# Reading a Designed Interface, One Mutant at a Time

The target is the ascorbate-specific PTS system EIIA component from Bacillota; the sequence shown may be one domain of it.

Target: MSDLIKKELIRIEDHANDWKDAIRIAAKSLLDNGYINEQYVEDMIKSVEDAGPYIVLAPNIAVPHARPNGNVDKMAISLTKLNEAVNFRNEEEDEDNWVRILFCLAAVDSSSHIVALQQLAVLLDSDEITDELINAKTEDEMLDIINKKLEEGNDD

Starting binder: QKYSIYPIVLFLFFIKMRKYFSKFKDIISTKTFLDIISGIDPDDENAFDKVVEKIKEKAKENGIEESEEDKEAAEKTEKQFKKVRDYWNNKQ

Computed backbone of the complex, before any changes:
Amino acid sequence: MSDLIKKELIRIEDHANDWKDAIRIAAKSLLDNGYINEQYVEDMIKSVEDAGPYIVLAPNIAVPHARPNGNVDKMAISLTKLNEAVNFRNEEEDEDNWVRILFCLAAVDSSSHIVALQQLAVLLDSDEITDELINAKTEDEMLDIINKKLEEGNDD
Amino acid sequence: QKYSIYPIVLFLFFIKMRKYFSKFKDIISTKTFLDIISGIDPDDENAFDKVVEKIKEKAKENGIEESEEDKEAAEKTEKQFKKVRDYWNNKQ
């Protein structure tokens, strides 16, 4: 019963107006379910503004996060698919960073985030996960993909 | 408490390096990396740099030769994440 990503934190959305809107979209399920506050959302956006879009880990994948504020009891991760990619453009490097999949991390200031990072690493090491999530048509399908990868990932 | 973000930042750096270097997956397992960052002393100002140095040492020990393209991508990634380290170090 390891639910790294709960179904209520999975969203399929058509469009984001820009990368800031994409972060707000990814954060909404966490906000609505009480895992984070609005200051955490602003901290995520400001970190990208000030340090650049380092949260884009690979083509199509970003992992928004900020420093924990100590008001969340346990780790939570939202998963958002955008049907239209959004550009986390790095203006300083003149680089486009197109994103369709966002794993938004609600970090706590305890060692529990290390355990969640272990499981997230299993997902992110998959060469297939991005295409499978992009091709999923429902939140239930996305959840099944995630859970299947977590079950399979123990061979590394 | 500003050092509590380092495991997440180092994790993202590690994942990004694995995406650029397929041989890197063979050198440092995700489990080994997570063991390293779980041992970070939150009071050590140099924790980020020490972990990055350990990663580089393990890569050298395994005799990895990188193409010029791989070297440039790795240097760019490291520069990006040092800027991120500095950002979080200076945030109040």

The structures and binding effects described here are all computed, and none has been measured in an experiment.

## 1. Phe11Asn + Tyr87Phe + Lys91Arg

What happens when these three swaps are made together? In the binder's helix 1, Phe11 packs against target Leu117, Leu120, Ala121 and Leu124. In helix 4, Tyr87 sits on Ser47, Asp50 and Ala51, and in the loop after it Lys91 forms a salt bridge with Asp43.

Prediction: the mutant scores below the starting design, which remains the current lead. Asn11 keeps only Leu117, while Phe87 holds all of the old tyrosine's packing. Arg91 loses the salt bridge, though its backbone hydrogen-bonds to Arg67. A likely factor is polar Asn11 among nonpolar target side chains.

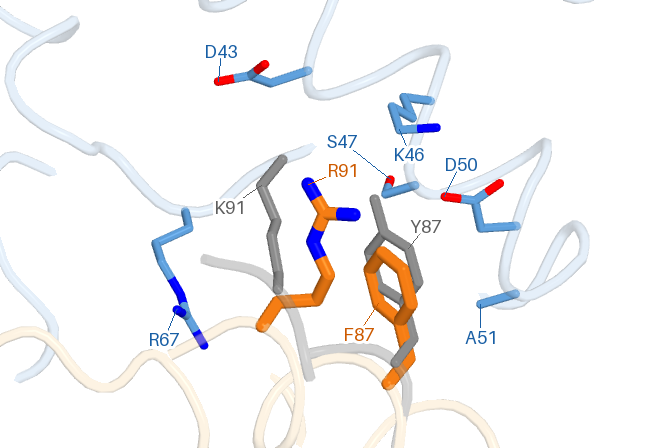
Close-up of Tyr87Phe and Lys91Arg near target Asp43, Ser47, Asp50 and Arg67, with the old side chains gray, the new ones orange and the target's residues blue. Each close-up shows one of several predicted models, with close polar atoms joined by dashes; the text follows the consensus of the predictions, so the two can differ.

## 2. Lys76Tyr + Lys83Tyr + Lys91Met

How much do three lysines matter? On helix 4, Lys76 packs on target Glu93 and pairs with Glu95, while Lys83 packs on Ala51 and pairs with Glu92. Lys91 pairs with Asp43.

Prediction: this mutant is predicted to bind worse, so the lead stands. Tyr76 still packs on Glu93 and hydrogen-bonds to Glu95, Tyr83 keeps only Ala51, and Met91 just grazes Arg67. The loss of positive charge beside acidic target residues probably contributes.

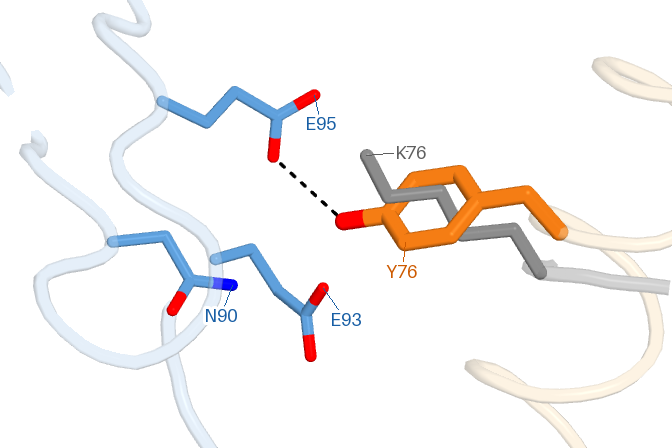
Close-up of Lys76Tyr with target Asn90, Glu93 and Glu95.

## 3. Thr30Leu + Ile37Met

Can larger or more flexible nonpolar side chains on helix 2 help? Thr30 packs on target Ala121, and Ile37 makes only slight contact with Ile114.

Prediction: predicted binding is essentially unchanged, and the lead is kept. Leu30 adds Gln118 to its Ala121 contact, but Met37 finds no lasting partner, and Ile15 of the binder loses its packing on Leu57. Small gains and losses may simply offset one another.

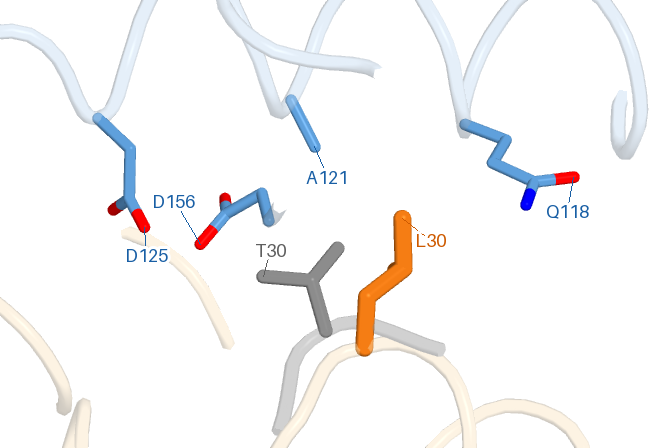
Close-up of Thr30Leu with target Gln118, Ala121 and Asp125.

## 4. Ile5Arg + Ile8Val + Phe81Lys

What if two nonpolar residues become positively charged and a third is trimmed? In helix 1, Ile5 packs on target Arg67, and Ile8 on His65, Leu105 and His113. Phe81, in helix 4, packs on Tyr54.

Prediction: the mutant scores far below the current lead, which is retained. Arg5 now lies close to Arg67, Val8 touches His65 and Leu117, and Lys81 has no steady target contact. Like charges at Arg5 and Arg67 plausibly hurt, but the separate effects are not resolved.

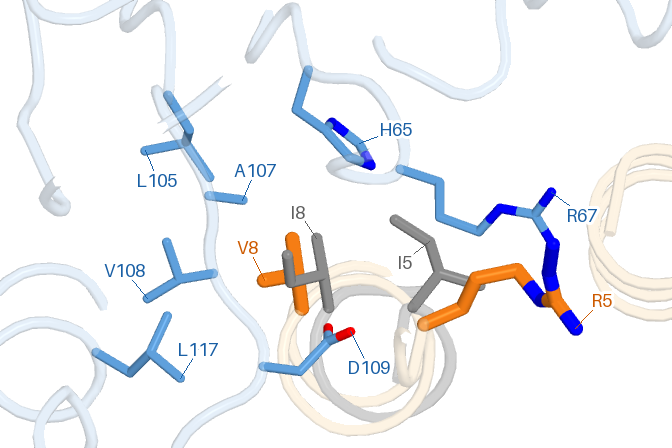
Close-up of Ile5Arg and Ile8Val with target His65, Arg67, Leu105 and Leu117.

## 5. Phe11Tyr + Lys83Gln + Tyr87Leu

Is an added hydroxyl tolerated at position 11 while two helix 4 residues also change? Phe11 packs among target Leu117, Leu120, Ala121 and Leu124; Lys83 pairs with Glu92; Tyr87 covers Ser47, Asp50 and Ala51.

Prediction: these swaps are predicted to weaken binding, and the lead is not replaced. Tyr11 touches Leu117 and Gln118, Gln83 holds nothing steadily, and Leu87 keeps only Asp50. Losing Lys83's charge near Glu92 is one likely cost.

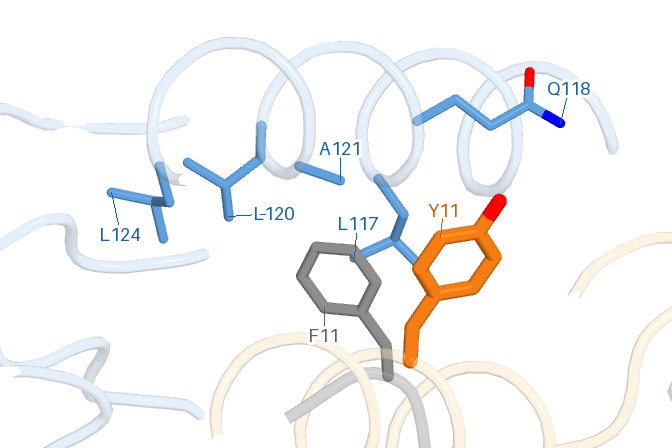
Close-up of Phe11Tyr with target Leu117, Gln118, Leu120, Ala121 and Leu124.

## 6. Ile8Glu + Leu12Ser + Lys16Ser

How does helix 1 fare with three polar replacements? Ile8 packs on target His65, Leu105 and His113, and Leu12 on Tyr54, Leu57, Val63 and His65. The Lys16 side chain hydrogen-bonds to the backbone of Val56.

Prediction: predicted binding is reduced, leaving the lead in place. Glu8 hydrogen-bonds to His113 and packs on Leu117, but both serines make only faint contact, and the whole binder shifts in its modelled position. Small, polar Ser12 probably suits this largely nonpolar pocket poorly.

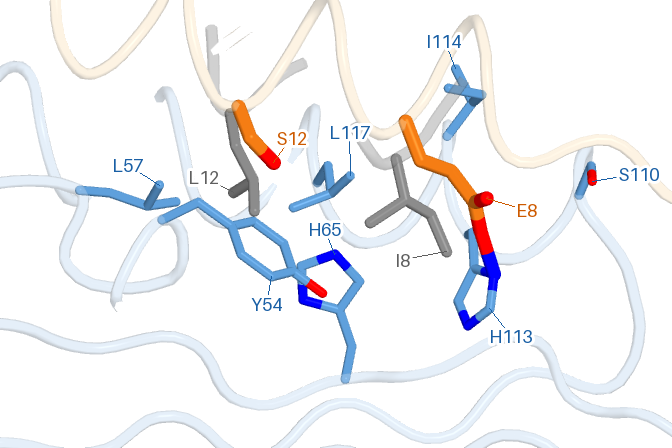
Close-up of Ile8Glu and Leu12Ser with target Tyr54, Leu57, His65, His113 and Leu117.

## 7. Ile5Trp + Leu12Val + Arg18Gln

Would a large aromatic ring at position 5 offset a smaller residue at 12 and a lost charge at 18? All three lie in helix 1. Ile5 packs on target Arg67, Leu12 on Tyr54, Leu57, Val63 and His65, and Arg18 pairs with Asp125.

Prediction: the mutant scores above the starting design and, with all three swaps, becomes the current lead. Trp5 reaches Pro68 as well as Arg67, Val12 gives up only His65, and Gln18 has no steady contact. Trp5's larger nonpolar surface may help, although no mutant isolates it.

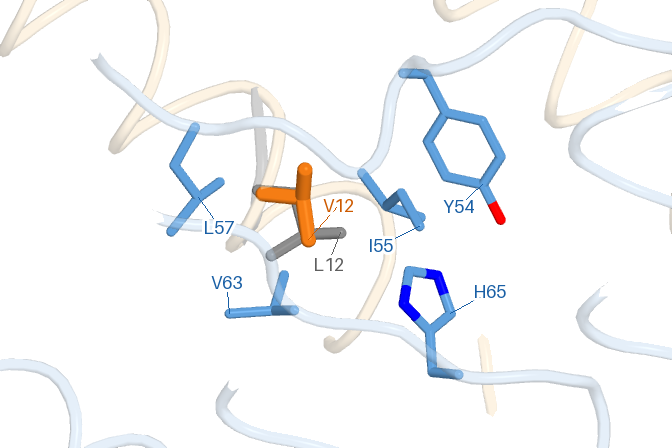
Close-up of Leu12Val with target Tyr54, Leu57, Val63 and His65.

## 8. Gln18Lys + Thr30Val

Does it pay to put a positive charge back at position 18? Gln18 has no steady target contact, and Thr30 only brushes Ala121 and Asp125.

Prediction: this mutant is predicted to bind far worse, so the lead is unaltered. Yet Lys18 forms a salt bridge with Asp125 and Val30 packs on Ala121. Elsewhere, Trp5 loses Pro68 and Lys91 its packing on Asp43. The contacts do not clearly explain so large a drop.

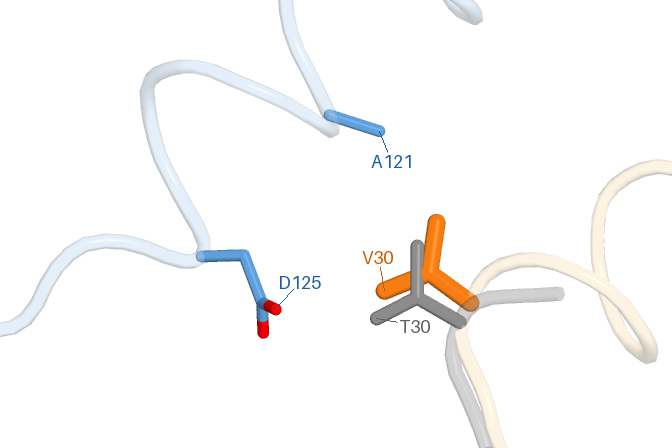
Close-up of Thr30Val with target Ala121 and Asp125.

## 9. Trp5Phe + Ile37Thr + Phe81Ala

Can a smaller aromatic ring stand in for Trp5 while two other side chains shrink? Trp5 packs on target Arg67 and Pro68, Ile37 on Ile114, and Phe81 on Tyr54.

Prediction: predicted binding is greatly reduced, and Trp5, Ile37 and Phe81 all stay in the lead. Phe5 actually spreads over His65, Ala66, Arg67 and Pro68, but Thr37 and Ala81 have no steady contacts. The loss of nonpolar bulk at 37 and 81 is a plausible cause.

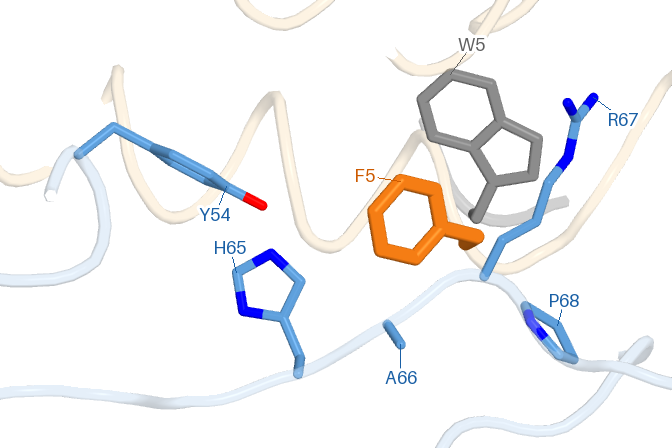
Close-up of Trp5Phe with target His65, Ala66, Arg67 and Pro68.

## 10. Ile8His + Val12Gln + Trp88Ser

What do polar groups do at three nonpolar positions? Ile8 packs on target His65, Ala107 and His113, and Val12 on Tyr54, Leu57 and Val63. Trp88, in helix 4, spans Asp43, Ser47, Ala66 and Arg67 and hydrogen-bonds to Tyr54.

Prediction: the mutant falls far below the lead, which is unchanged. His8 packs on His65, His113 and Leu117, and Gln12 hydrogen-bonds to His65 but keeps only Leu57 in packing. Ser88 retains just its backbone hydrogen bond to Arg67. Removing the broad tryptophan ring likely costs much of the packing there.

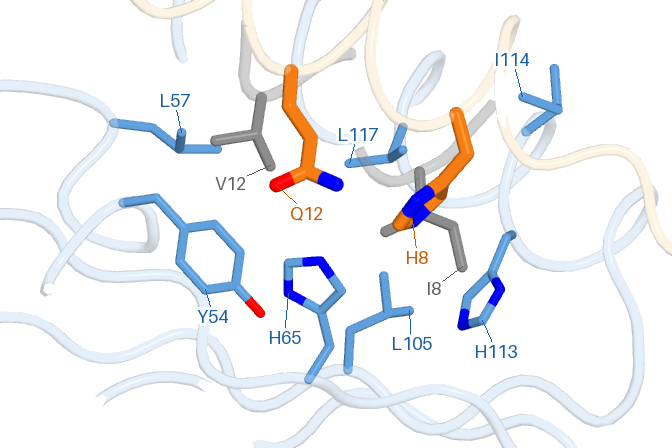
Close-up of Ile8His and Val12Gln with target Tyr54, Leu57, His65, His113 and Leu117.

## 11. Ile15Val + Val84Pro + Asn89Phe

Will a trimmed helix 1 residue and two altered helix 4 residues fit? Ile15 packs on target Leu57, Val84 packs on Tyr54, and Asn89 lightly meets Arg67.

Prediction: these swaps are predicted to weaken binding strongly, and none is adopted. Val15 contacts Leu57 and Leu124, Pro84 contacts Ala51 and Tyr54, and Phe89 has no steady partner. Since the direct packing largely survives, proline's poor fit within a helix may be part of the reason.

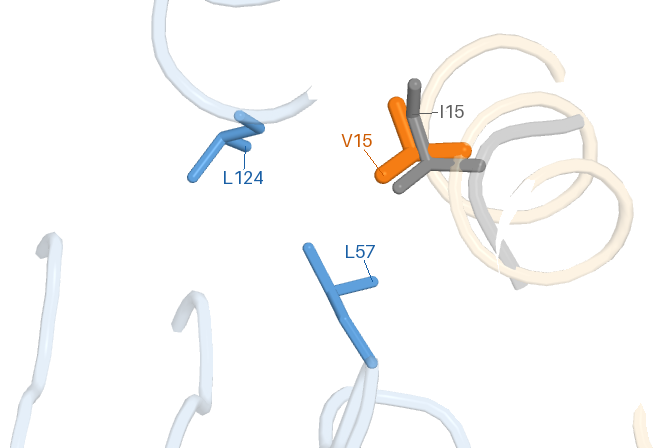
Close-up of Ile15Val with target Leu57 and Leu124.

## 12. Ser4Ile + Tyr20Arg + Val84Ala

Is a nonpolar side chain at position 4 worth a lost hydrogen bond? In helix 1, Ser4 packs on and hydrogen-bonds to target Asp109, while its backbone bonds to His113. Tyr20 has no steady contact, and Val84 packs on Tyr54.

Prediction: predicted binding is improved, and all three swaps enter the current lead. Ile4 packs on Asp109, Ser110 and His113 and keeps the backbone bond. Arg20 still has no steady contact, and Ala84 still packs on Tyr54. Ile4's added nonpolar bulk may help, but the gain cannot be assigned to one swap.

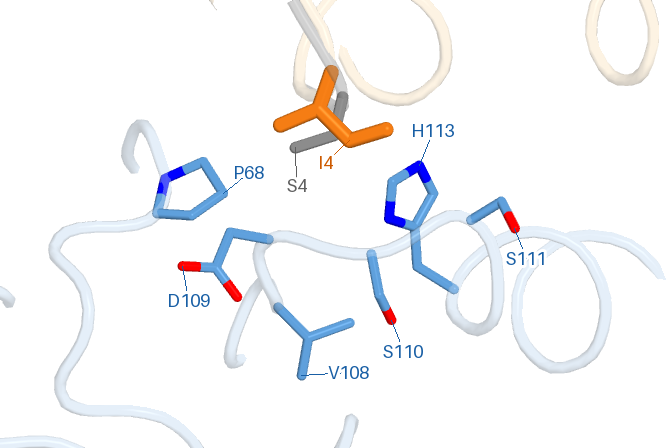
Close-up of Ser4Ile with target Asp109, Ser110 and His113.

## 13. Val12Leu + Leu34Phe

What follows from enlarging one nonpolar residue on each of two helices? Val12 packs on target Leu57 and Val63; Leu34, in helix 2, packs on Gln118.

Prediction: the mutant is predicted to bind better, and both swaps are carried forward in the new lead. Leu12 regains Tyr54, while Phe34 covers Ile114, Leu117, Gln118 and Ala121. Greater nonpolar contact is the likely theme, though the two contributions remain unseparated.

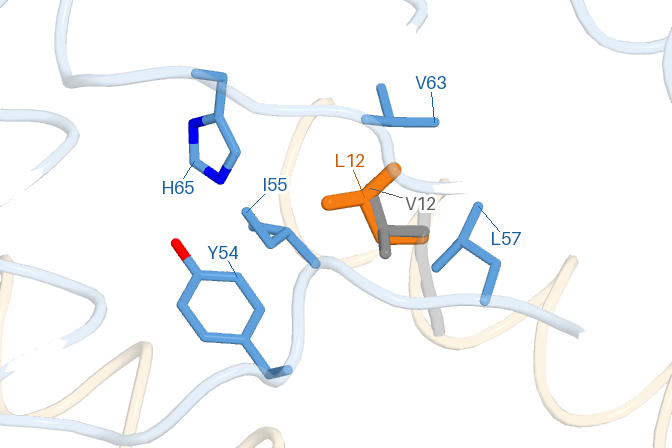
Close-up of Val12Leu with target Tyr54, Leu57 and Val63.

## 14. Val9Leu + Lys19Arg

Does arginine do more than lysine at position 19? In helix 1, Val9 barely reaches target His65. Lys19 packs on Ala58, and its side chain hydrogen-bonds to the backbone of Leu124.

Prediction: predicted binding stays about the same, so the lead keeps Val9 and Lys19. Leu9 packs on Tyr54; Arg19 preserves the old contacts and adds a salt bridge with Asp127. Meanwhile, Leu12 loses Tyr54 and Trp88 loses His65, which may cancel the benefit.

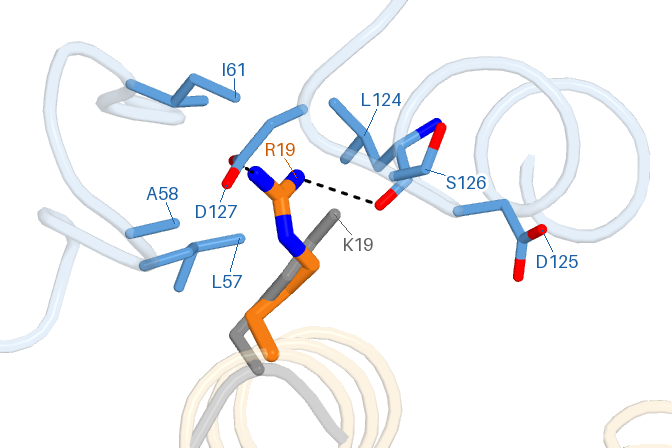
Close-up of Lys19Arg with target Ala58, Leu124, Ser126 and Asp127.

## 15. Pro7Tyr + Thr30Val

Can a big aromatic residue replace proline near the start of helix 1? Pro7 packs on target Ile114, and Thr30 lightly touches Ala121.

Prediction: the mutant scores below the lead, which stays as it is. Tyr7 still packs on Ile114 and Val30 packs on Ala121, but Ile4 loses its backbone bond to His113 and Phe34 loses Ala121. The contacts give no clear cause, though tyrosine's greater size may disturb its surroundings.

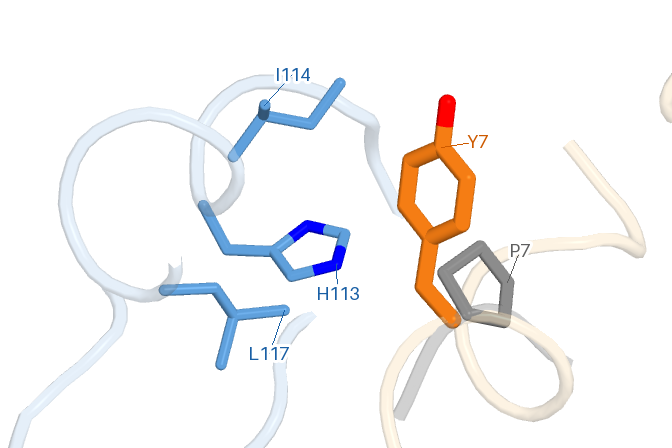
Close-up of Pro7Tyr with target His113, Ile114 and Leu117.

## 16. Ile4Leu + Ile15Tyr + Tyr87Glu

How sensitive are these positions to shape, size and charge? Ile4 packs on target Asp109, Ser110 and Ser111, Ile15 on Leu57 and Leu124, and Tyr87 on Lys46, Ser47, Asp50 and Ala51.

Prediction: predicted binding is far weaker, and the lead is untouched. Leu4 loses only Ser111, and Tyr15 adds a hydrogen bond to the backbone of Leu124. Glu87 keeps only Asp50, where two negative charges now sit close together, a likely penalty.

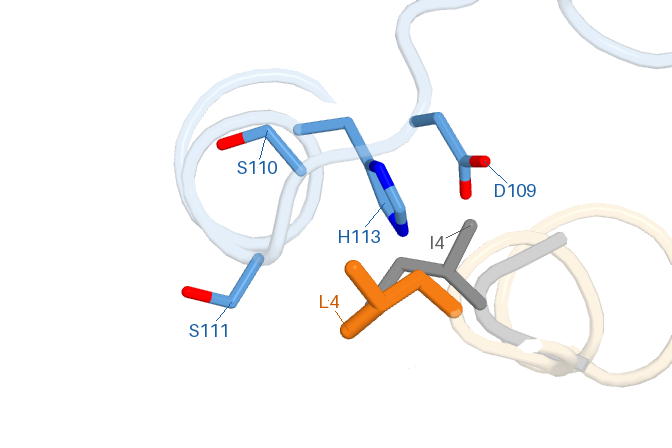
Close-up of Ile4Leu with target Asp109, Ser110, Ser111 and His113.

## The final design

The overall best is the lead from mutant 13, predicted to bind far better than the start. It carries Ser4Ile, Ile5Trp, Arg18Gln, Tyr20Arg, Leu34Phe and Val84Ala; position 12 is leucine again.

Final binder: QKYIWYPIVLFLFFIKMQKRFSKFKDIISTKTFFDIISGIDPDDENAFDKVVEKIKEKAKENGIEESEEDKEAAEKTEKQFKKARDYWNNKQ

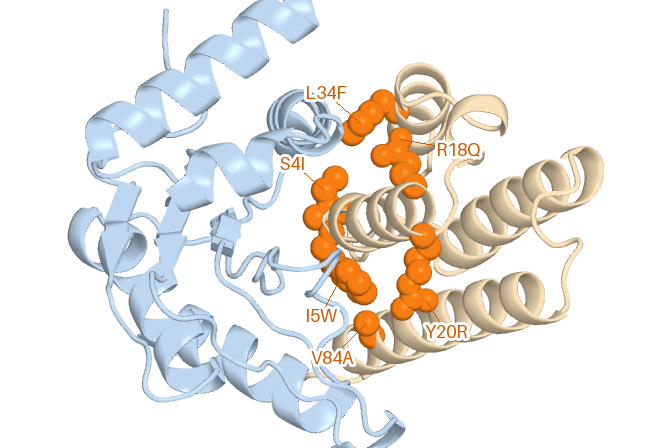
The whole final complex, with the target pale blue, the binder pale orange and the side chains that differ from the start shown as orange spheres.

## What this target wants from a binder

The predictions favor a nonpolar face on helix 1. Ile8, Phe11 and Ile15 meet target residues such as His65, Leu117 and Leu57, and every replacement tried at these positions came in a weaker mutant. Position 12 accepts leucine or valine, while serine and glutamine appear only in losing combinations. Ile4 and Trp5 arrived with gains, and Phe34 on helix 2 did too, so nonpolar bulk looks useful there.

On helix 4, the predictions favor aromatic Phe81, Tyr87 and Trp88 around Tyr54, Asp50 and Arg67. Lysines at 76, 83 and 91 suit the acidic residues Glu95, Glu92 and Asp43. Even Lys91Arg, which keeps the charge, came in a weaker mutant.

What to avoid is positive charge beside Arg67, negative charge beside Asp50, and polar side chains in the leucine-rich groove. Proline at 84 is also suspect. A new salt bridge is no guarantee: Lys18 gained one in a much weaker mutant. Because every mutant combined swaps, these lessons about single positions remain tentative.